# Fitting an antibody to a DUF302 protein

The target is a DUF302 domain-containing protein from Exiguobacterium. Its site combines several helices with short stretches of strand and loop.

Target sequence: MFDYTVTSHHDLDRVMTQLKQALSEASFGVLWEFDLAKKFEEKELSFAENYHILEVCQPKEAHRVVSHDLRAGYFLPCKIVVYTEDGQTKIGMPKPTALMDLADEAALQTVAEEVEHTLRHVIDQSAQ

Starting antibody Fv: VH: EVQLVQSGAEVKKPGASVKVSCKASGYTFTDIDMHWVRQAPGQGLEWIGGIMLFFDTTFYRRKFQGRVTMTADTSTSTVYMELSSLRSEDTAVYYCARDLDLSSNAFYWGQGTLVTVSS VL: DVQVTQSPSSLSASVGDRVTITCRSSESLNRFLGIQHLSWYLHKPGKAPQLLIYEVDNLESGVPDRFSGSGSGTDFTLTISSLQPEDFATYYCQQELLKPYTFGQGTKVEIK

Modelled complex:
Amino acid sequence: MFDYTVTSHHDLDRVMTQLKQALSEASFGVLWEFDLAKKFEEKELSFAENYHILEVCQPKEAHRVVSHDLRAGYFLPCKIVVYTEDGQTKIGMPKPTALMDLADEAALQTVAEEVEHTLRHVIDQSAQ
Amino acid sequence: EVQLVQSGAEVKKPGASVKVSCKASGYTFTDIDMHWVRQAPGQGLEWIGGIMLFFDTTFYRRKFQGRVTMTADTSTSTVYMELSSLRSEDTAVYYCARDLDLSSNAFYWGQGTLVTVSS
Amino acid sequence: DVQVTQSPSSLSASVGDRVTITCRSSESLNRFLGIQHLSWYLHKPGKAPQLLIYEVDNLESGVPDRFSGSGSGTDFTLTISSLQPEDFATYYCQQELLKPYTFGQGTKVEIK
């Protein structure tokens, strides 16, 4: 299964706040945040859920990975999505290990495992 | 030449607040994270918190949460640490520090600011 | 929180002695392509801490080569091969892997 997704009892705004705090604990920051549902509304496309896409980065680790293998940048920055479904807030990501398995490179797999461990913790904290 | 120049010594009464400044020069200010560390008399070094300037986000050690605020002014390349509700045990030398470079999280230190809290 | 513990708390030594200080982390500091987030500082009263070693074993510019670092995972060592008069100070290790960043308790190196 390619994803790691958890459900929160809190509303989306609170989960977003907790996510940003948990990211900073591990020295990750948000490079880009996109409100996809708002974009659909601007284009007059109906969409019932809230849906936020975040691109997050630990710059020093990203630099080391890309310096090791330039193709690693195809999978960066890390993506986290926060959305509503059936009245609940969900937080999820594609697993870094699943993405880096496509590159068939042992060093990238080791880094992906470490990043995945960290971001699973971040996502779990954001849901609490 | 990289420099971190801190504001001068402060004497405060219990219950007051103190705001210490750290002016940075010699590098691109927003590229490097900044931190505050203190040392009370006879004690070791204690990390208080930091600010990731590129992301404009802060992280504070739990014991200081609610009493400390760290801010930055990019127009003057200056970071600030404000500590409120001062007690005598807050008497310490307060250091600002930056990450060593874009790769390492080791610290490059300012000269320190003595804050004395006495009645 | 990641804790680091230094040993010994203090030691007495003579000029020319070999000095070894250890730092033990509550969690592995090994991350991302083998980089380990452990640094060593020298601190004298009235002065700012001085970086000696970063990322376990890299000597900071301007630091004498009598200082060296080693270790892996959770166990790290600072070595001073031949103690000089200016080396009598308090030494700290620091982990900078996860916030809150933490320092060891310090090791005071005193003249015998």
């Amino acid at each position: 299964m390619f994803d790691y997704t958890v459900t929160s009892h809190h509303d989306l705004d609170r989960v977003m706040t907790q996510l940003k705090q948990a990211l900073s604990e591990a020295s990750f920051g948000v490079l880009w945040e996109f409100d996809l549902a708002k974009k659909f509304e601007e284009k007059e496309l109906s969409f019932a859920e809230n849906y936020h896409i975040l691109e997050v980065c630990q710059p020093k680790e990203a630099h080391r990975v890309v310096s090791h293998d330039l193709r690693a940048g195809y999978f960066l920055p890390c993506k986290i999505v926060v959305y509503t479904e059936d009245g609940q807030t969900k937080i999820g990501m594609p697993k870094p290990t699943a993405l880096m398995d496509l590159a068939d490179e042992a060093a990238l797999q080791t880094v992906a495992e470490e990043v995945e461990h960290t971001l699973r913790h971040v996502i779990d904290q954001s849901a609490q | 030449e990289v420099q971190l120049v801190q504001s001068g010594a402060e004497v405060k009464k219990p219950g007051a607040s103190v705001k210490v400044s750290c002016k940075a020069s010699g590098y691109t200010f927003t590229d490097i994270d900044m931190h505050w560390v203190r040392q009370a008399p006879g004690q070791g070094l204690e990390w208080i918190g930091g600010i990731m300037l590129f992301f404009d986000t802060t992280f504070y050690r739990r014991k200081f949460q609610g009493r400390v605020t760290m801010t930055a002014d990019t127009s003057t390349s200056t970071v600030y640490m404000e500590l409120s509700s001062l007690r005598s045990e807050d008497t310490a030398v307060y250091y600002c520090a930056r990450d060593l470079d874009l790769s390492s999280n080791a610290f490059y230190w300012g000269q320190g600011t003595l804050v004395t809290v006495s009645s | 929180d990641v804790q680091v513990t230094q040993s010994p708390s203090s030691l007495s030594a003579s000029v020319g002695d070999r000095v070894t200080i250890t730092c033990r982390s509550s969690e592995s500091l090994n991350r991302f392509l083998g980089i380990q987030h452990l640094s060593w500082y020298l601190h004298k009263p009235g002065k700012a801490p001085q970086l000696l070693i970063y990322e376990v074993d890299n000597l900071e510019s301007g630091v004498p080569d009598r200082f060296s670092g080693s270790g892996s995972g959770t166990d790290f060592t600072l070595t001073i091969s031949s103690l000089q008069p200016e080396d009598f100070a308090t030494y700290y290790c620091q982990q900078e892997l996860l916030k809150p960043y933490t320092f060891g308790q310090g090791t005071k190196v005193e003249i015998k």

Every structure and binding verdict here comes from computation, not experiment. H: and L: mark the antibody's heavy and light chains, and unprefixed residues belong to the target. Numbering is sequential along each chain. Each variant is made from, and compared with, the incumbent, the best design so far.

## Heavy and light loops across the site

Q: What is the expected effect of asparagine in place of H:Ser104, leucine in place of L:Phe32 and histidine in place of L:Lys99?

A: They are expected to diminish binding. In the incumbent, H:Ser104 has a backbone hydrogen bond with Lys60, L:Phe32 lies against Glu61, Val111 and Val115, and L:Lys99 hydrogen-bonds to Ser24 and Glu25. The variant cannot be placed reliably, and no single substitution can be blamed.

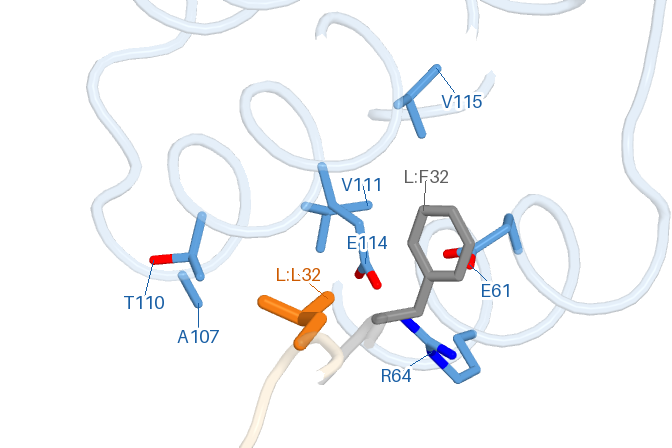
Leucine in place of L:Phe32 near Glu61, Val111 and Val115, with the old side chain gray, the new one orange and target residues blue. Dashes in these pictures mark polar contacts in a single prediction; the discussion ignores those that don't recur across predictions.

Q: What do glutamate in place of H:Ser103, lysine in place of L:Arg31 and serine in place of L:Leu98 do to affinity?

A: They leave predicted affinity about the same, so the incumbent stays. H:Glu103 gains a backbone hydrogen bond with Arg64, L:Lys31 keeps the contact with Glu114, and L:Ser98 loses Ala26. Elsewhere, hydrogen bonds form with Ser24 and Ser27 while others with Glu25 and Glu114 disappear, so gains and losses may cancel.

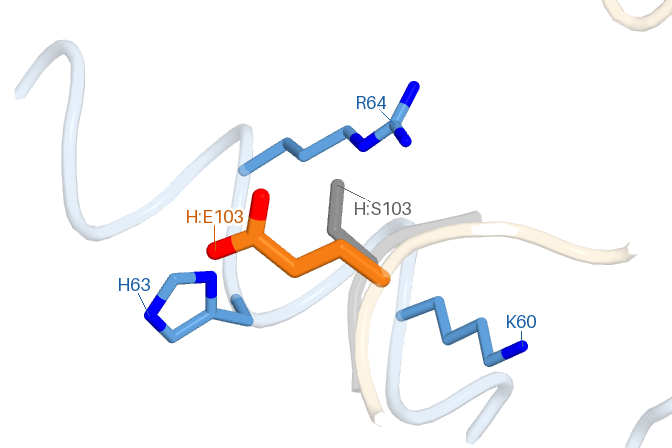
Glutamate in place of H:Ser103, with Lys60, His63 and Arg64.

Q: Do glycine in place of H:Phe59, tryptophan in place of H:Leu102 and glycine in place of L:Arg31 favour or disfavour binding?

A: They disfavour predicted binding. H:Phe59 rests on Ser24 and Glu25, L:Arg31 meets Glu114, and H:Leu102 only grazes Lys60. The glycines probably remove packing and loosen the loops, though the new contacts are uncertain.

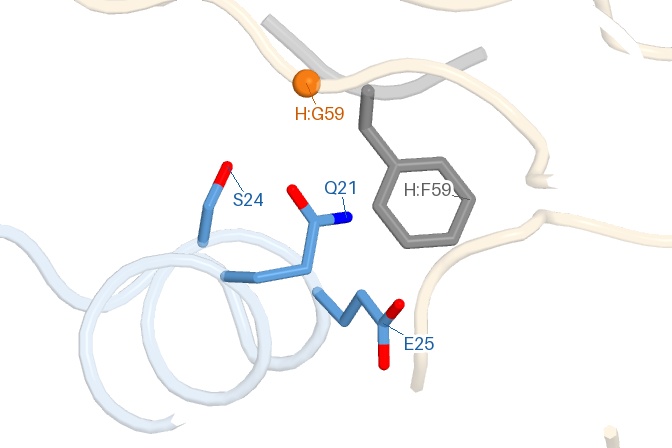
Glycine in place of H:Phe59, with Gln21, Ser24 and Glu25.

Q: Does the variant with tyrosine in place of L:His37, serine in place of L:Leu98 and leucine in place of L:Lys99 show enhanced affinity?

A: No, computed affinity is diminished. L:His37 hardly reaches Glu61 and Arg64, whereas L:Leu98 and L:Lys99 hold the helix end from Ser24 to Ala26. That grip may suffer, but there is no dependable structure to confirm it.

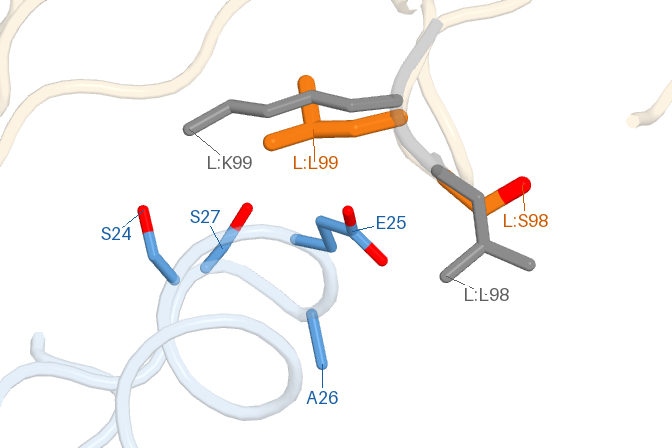
Leucine in place of L:Lys99 and serine in place of L:Leu98, with Ser24 through Ser27.

## CDR-L3, CDR-H2 and their neighbours

Q: What effect is expected from arginine in place of L:Lys99?

A: Binding is expected to diminish. The lysine side chain donates a hydrogen bond to the Ser24 backbone, and the residue also packs against Glu25 and bonds to it backbone to backbone. Arginine's placement is unresolved, but since it is also positive, charge alone seems insufficient.

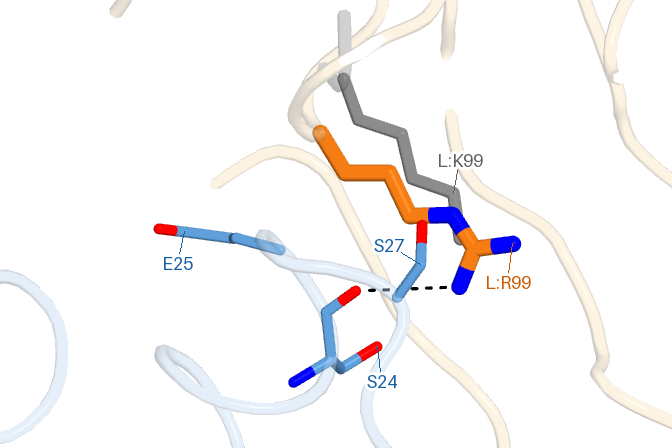
Arginine in place of L:Lys99, with Ser24, Glu25 and Ser27.

Q: What does valine in place of H:Phe54 do to affinity?

A: It lowers predicted affinity. The phenylalanine ring covers Leu31 on a target strand. Valine is also hydrophobic but may be too short to reach, and the variant has no clear binding arrangement.

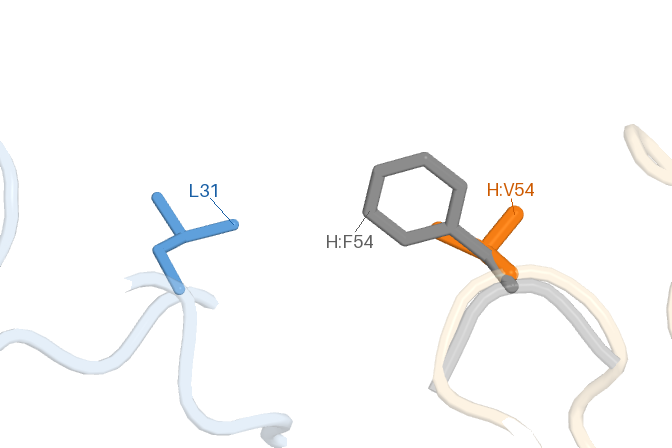
Valine in place of H:Phe54, with Leu31.

Q: Does leucine in place of L:Lys99, on its own, favour or disfavour binding?

A: It disfavours modelled binding. Its contacts are uncertain, but a purely hydrocarbon side chain cannot supply lysine's hydrogen bond to Ser24, which plausibly contributes.

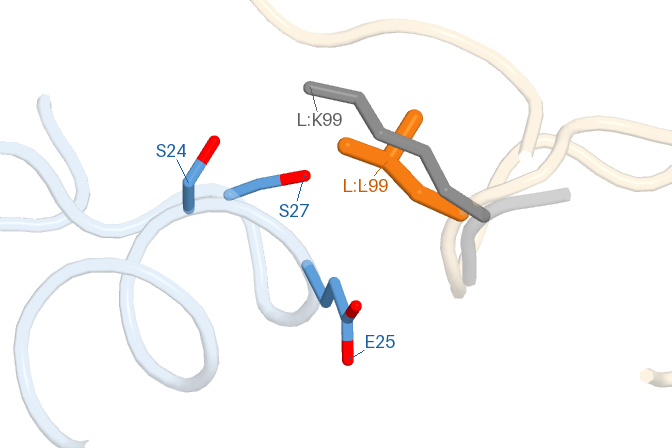
Leucine in place of L:Lys99, with Ser24, Glu25 and Ser27.

Q: Is affinity enhanced by proline in place of H:Asn105, threonine in place of L:Arg31 and leucine in place of L:Lys99?

A: No, it is predicted to fall. Proline removes the amide that H:Asn105 offers Lys60, and threonine shortens the side chain beside Glu114. No trustworthy complex emerges, and because L:Leu99 is unfavourable alone, the other substitutions cannot be judged.

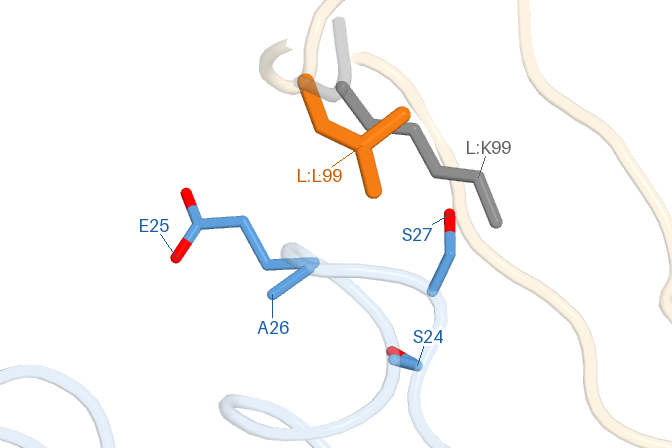
Leucine in place of L:Lys99, with the variant laid onto the earlier design's pose beside Ser24 through Ser27.

Q: What is the expected effect of aspartate in place of H:Phe55?

A: It is expected to diminish binding. The ring sits against Gly29, Val30, Leu31 and Pro59. A small, charged carboxylate probably suits this nonpolar patch poorly, although where it would sit is unclear.

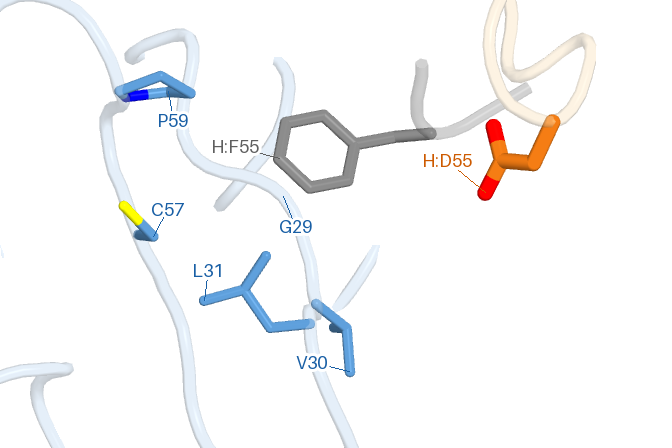
Aspartate in place of H:Phe55, with the variant laid onto the earlier design's pose beside Gly29, Val30, Leu31 and Pro59.

Q: What does glutamate in place of H:Asp101 do to affinity?

A: It lowers computed affinity. H:Asp101 engages Lys60 through a backbone hydrogen bond, and glutamate preserves the charge. With no reliable geometry for the variant, the contacts do not explain the loss.

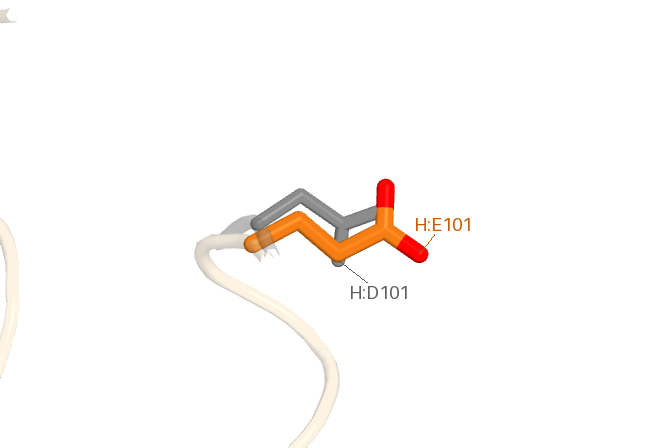
Glutamate in place of H:Asp101, with no target residue close enough to draw.

Q: Does asparagine in place of L:Lys99 favour or disfavour binding?

A: It is predicted to disfavour binding. Asparagine can donate a hydrogen bond but may fall short of Ser24, and its position is undetermined. Together with arginine and leucine, it suggests that lysine's particular reach and compact charged tip matter.

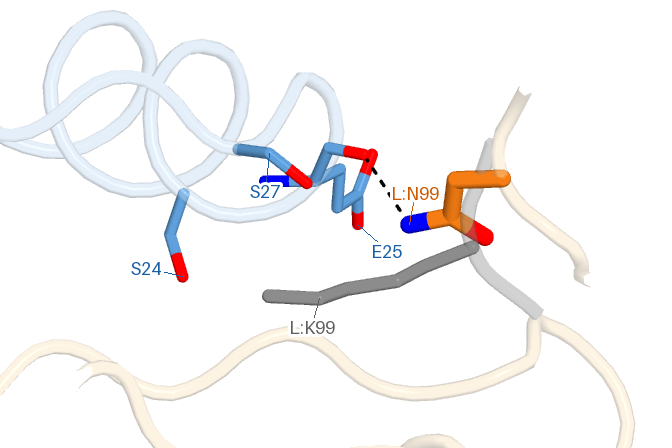
Asparagine in place of L:Lys99, with Ser24, Glu25 and Ser27.

Q: Does serine in place of H:Phe54 enhance affinity over the incumbent?

A: No, modelled affinity is diminished. The complex is again poorly defined. Serine and valine differ in polarity but are both small, so lost coverage of Leu31 is a likely shared cause.

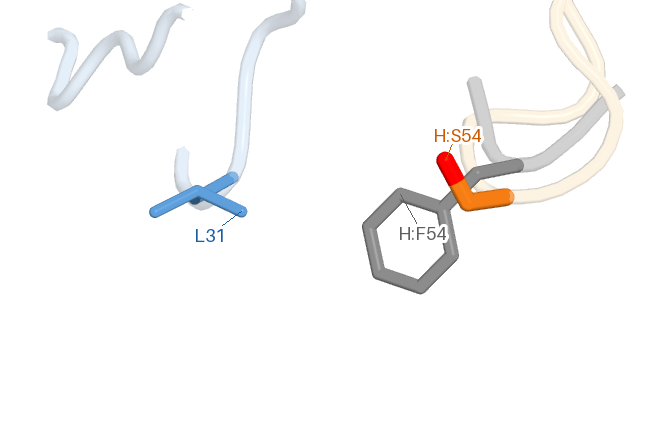
Serine in place of H:Phe54, with Leu31.

## CDR-H3 and the light loops along the helices

Q: What effect is expected from tyrosine in place of H:Asn105?

A: It is expected to enhance binding, and this variant becomes the incumbent. Where asparagine hydrogen-bonds to Lys60, tyrosine lies against Lys60 and Arg64 and hydrogen-bonds to Gln58 and Glu61. Its ring plausibly suits the long hydrocarbon stems of those basic residues while its hydroxyl reaches polar partners. Elsewhere, L:Leu98 gains contact with Glu25, and L:Tyr101 bonds to Ser27.

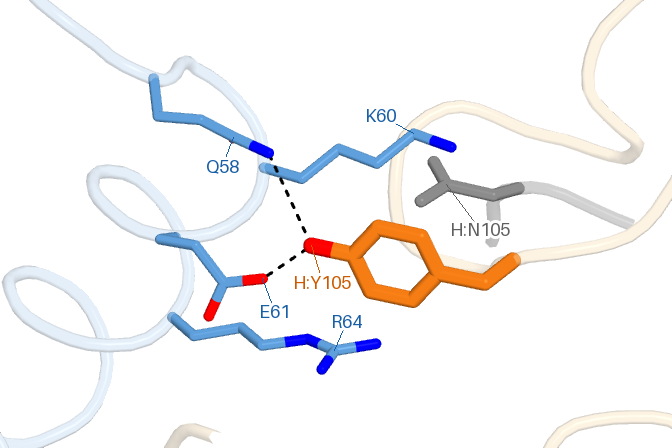
Tyrosine in place of H:Asn105, with Gln58, Lys60, Glu61 and Arg64.

Q: What does phenylalanine in place of L:Leu33 do to affinity?

A: It raises predicted affinity and is carried forward. In the incumbent, leucine packs only against Val111, whereas the ring also reaches Arg64, Val65 and His68. L:Phe32 gains Val65 too. Fuller packing across these helices apparently outweighs the loss of the hydrogen bond from H:Tyr105 to Glu61.

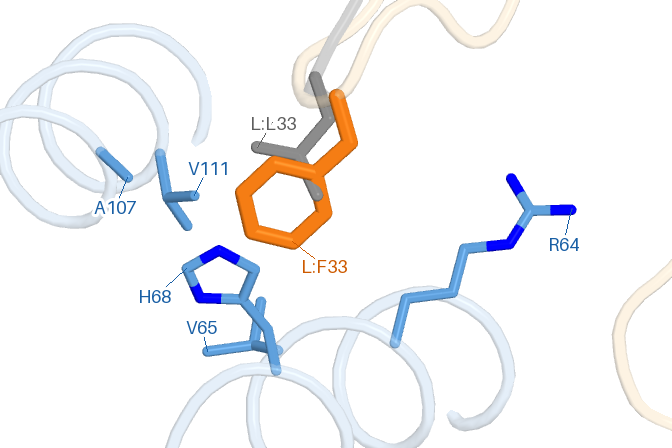
Phenylalanine in place of L:Leu33, with Arg64, Val65, His68 and Val111.

Q: Do isoleucine in place of L:Phe32, leucine in place of L:Phe33 and alanine in place of L:Val56 favour or disfavour binding?

A: They favour computed binding, giving a new incumbent. L:Ile32 keeps Glu61, Val111 and Glu114, and the restored L:Leu33 keeps Arg64, His68 and Val111. Both lose Val65, while L:Arg31 gains Glu61. Neither L:Val56 nor L:Ala56 steadily touches the target. Smaller side chains may let CDR-L1 settle differently, but the contacts do not clearly explain the gain, and the credit belongs to the combination.

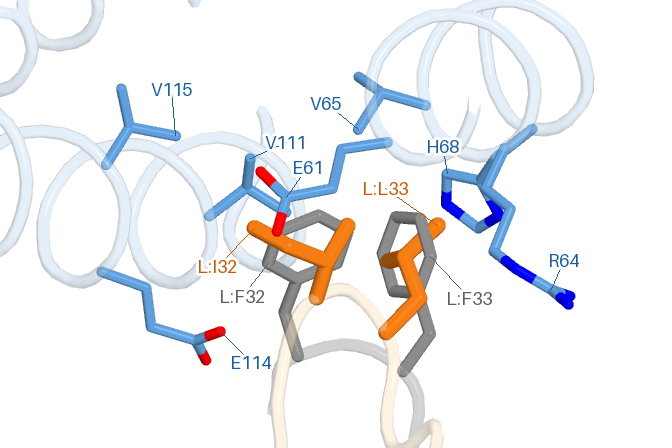
Isoleucine in place of L:Phe32 and leucine in place of L:Phe33, with Glu61, Arg64, His68, Val111 and Glu114.

Q: Does the variant with aspartate in place of H:Ser104 and tyrosines in place of L:Leu98 and L:Lys99 show enhanced affinity?

A: No, predicted affinity is greatly diminished, and the incumbent stays. H:Ser104 has a backbone hydrogen bond with Lys60, while the light-chain pair holds Ser24 through Ala26. Two rings may crowd that helix end, but the variant has no credible fit that would separate the causes.

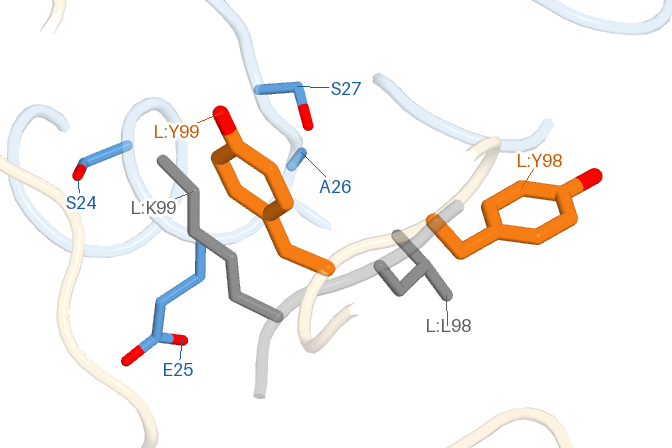
Tyrosines in place of L:Leu98 and L:Lys99, with Ser24 through Ser27.

## The whole interface

The best design differs from the start by H:Tyr105, L:Ile32 and L:Ala56. It is predicted to bind far better, and its interface is modelled with confidence.

Final sequence: VH: EVQLVQSGAEVKKPGASVKVSCKASGYTFTDIDMHWVRQAPGQGLEWIGGIMLFFDTTFYRRKFQGRVTMTADTSTSTVYMELSSLRSEDTAVYYCARDLDLSSYAFYWGQGTLVTVSS VL: DVQVTQSPSSLSASVGDRVTITCRSSESLNRILGIQHLSWYLHKPGKAPQLLIYEADNLESGVPDRFSGSGSGTDFTLTISSLQPEDFATYYCQQELLKPYTFGQGTKVEIK

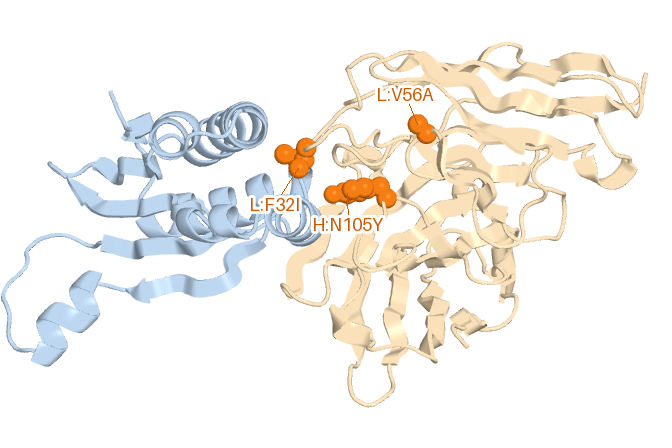
The final complex, with the target pale blue, the binder pale orange and side chains that differ from the start as orange spheres.

Around Lys60, the predictions favour H:Tyr105, which combines ring packing with a hydrogen bond to Gln58. It sits alongside a salt bridge from H:Asp99 and backbone hydrogen bonds involving H:Asp101 and H:Ser104. Across the helices bearing Arg64 and Val111, they favour hydrophobic side chains, best as L:Ile32 and L:Leu33 in combination with L:Ala56. Modelled salt bridges from L:Arg31 to Glu61 and from L:Glu55 to Arg64 border that patch.

Near Leu31, the predictions favour large nonpolar rings at H:Phe54 and H:Phe55, and at Ser24 and Glu25 they prefer L:Lys99 to every replacement tried. They argue against shrinking those rings or trading them for polar groups, replacing that lysine even with arginine, and lengthening H:Asp101 to glutamate.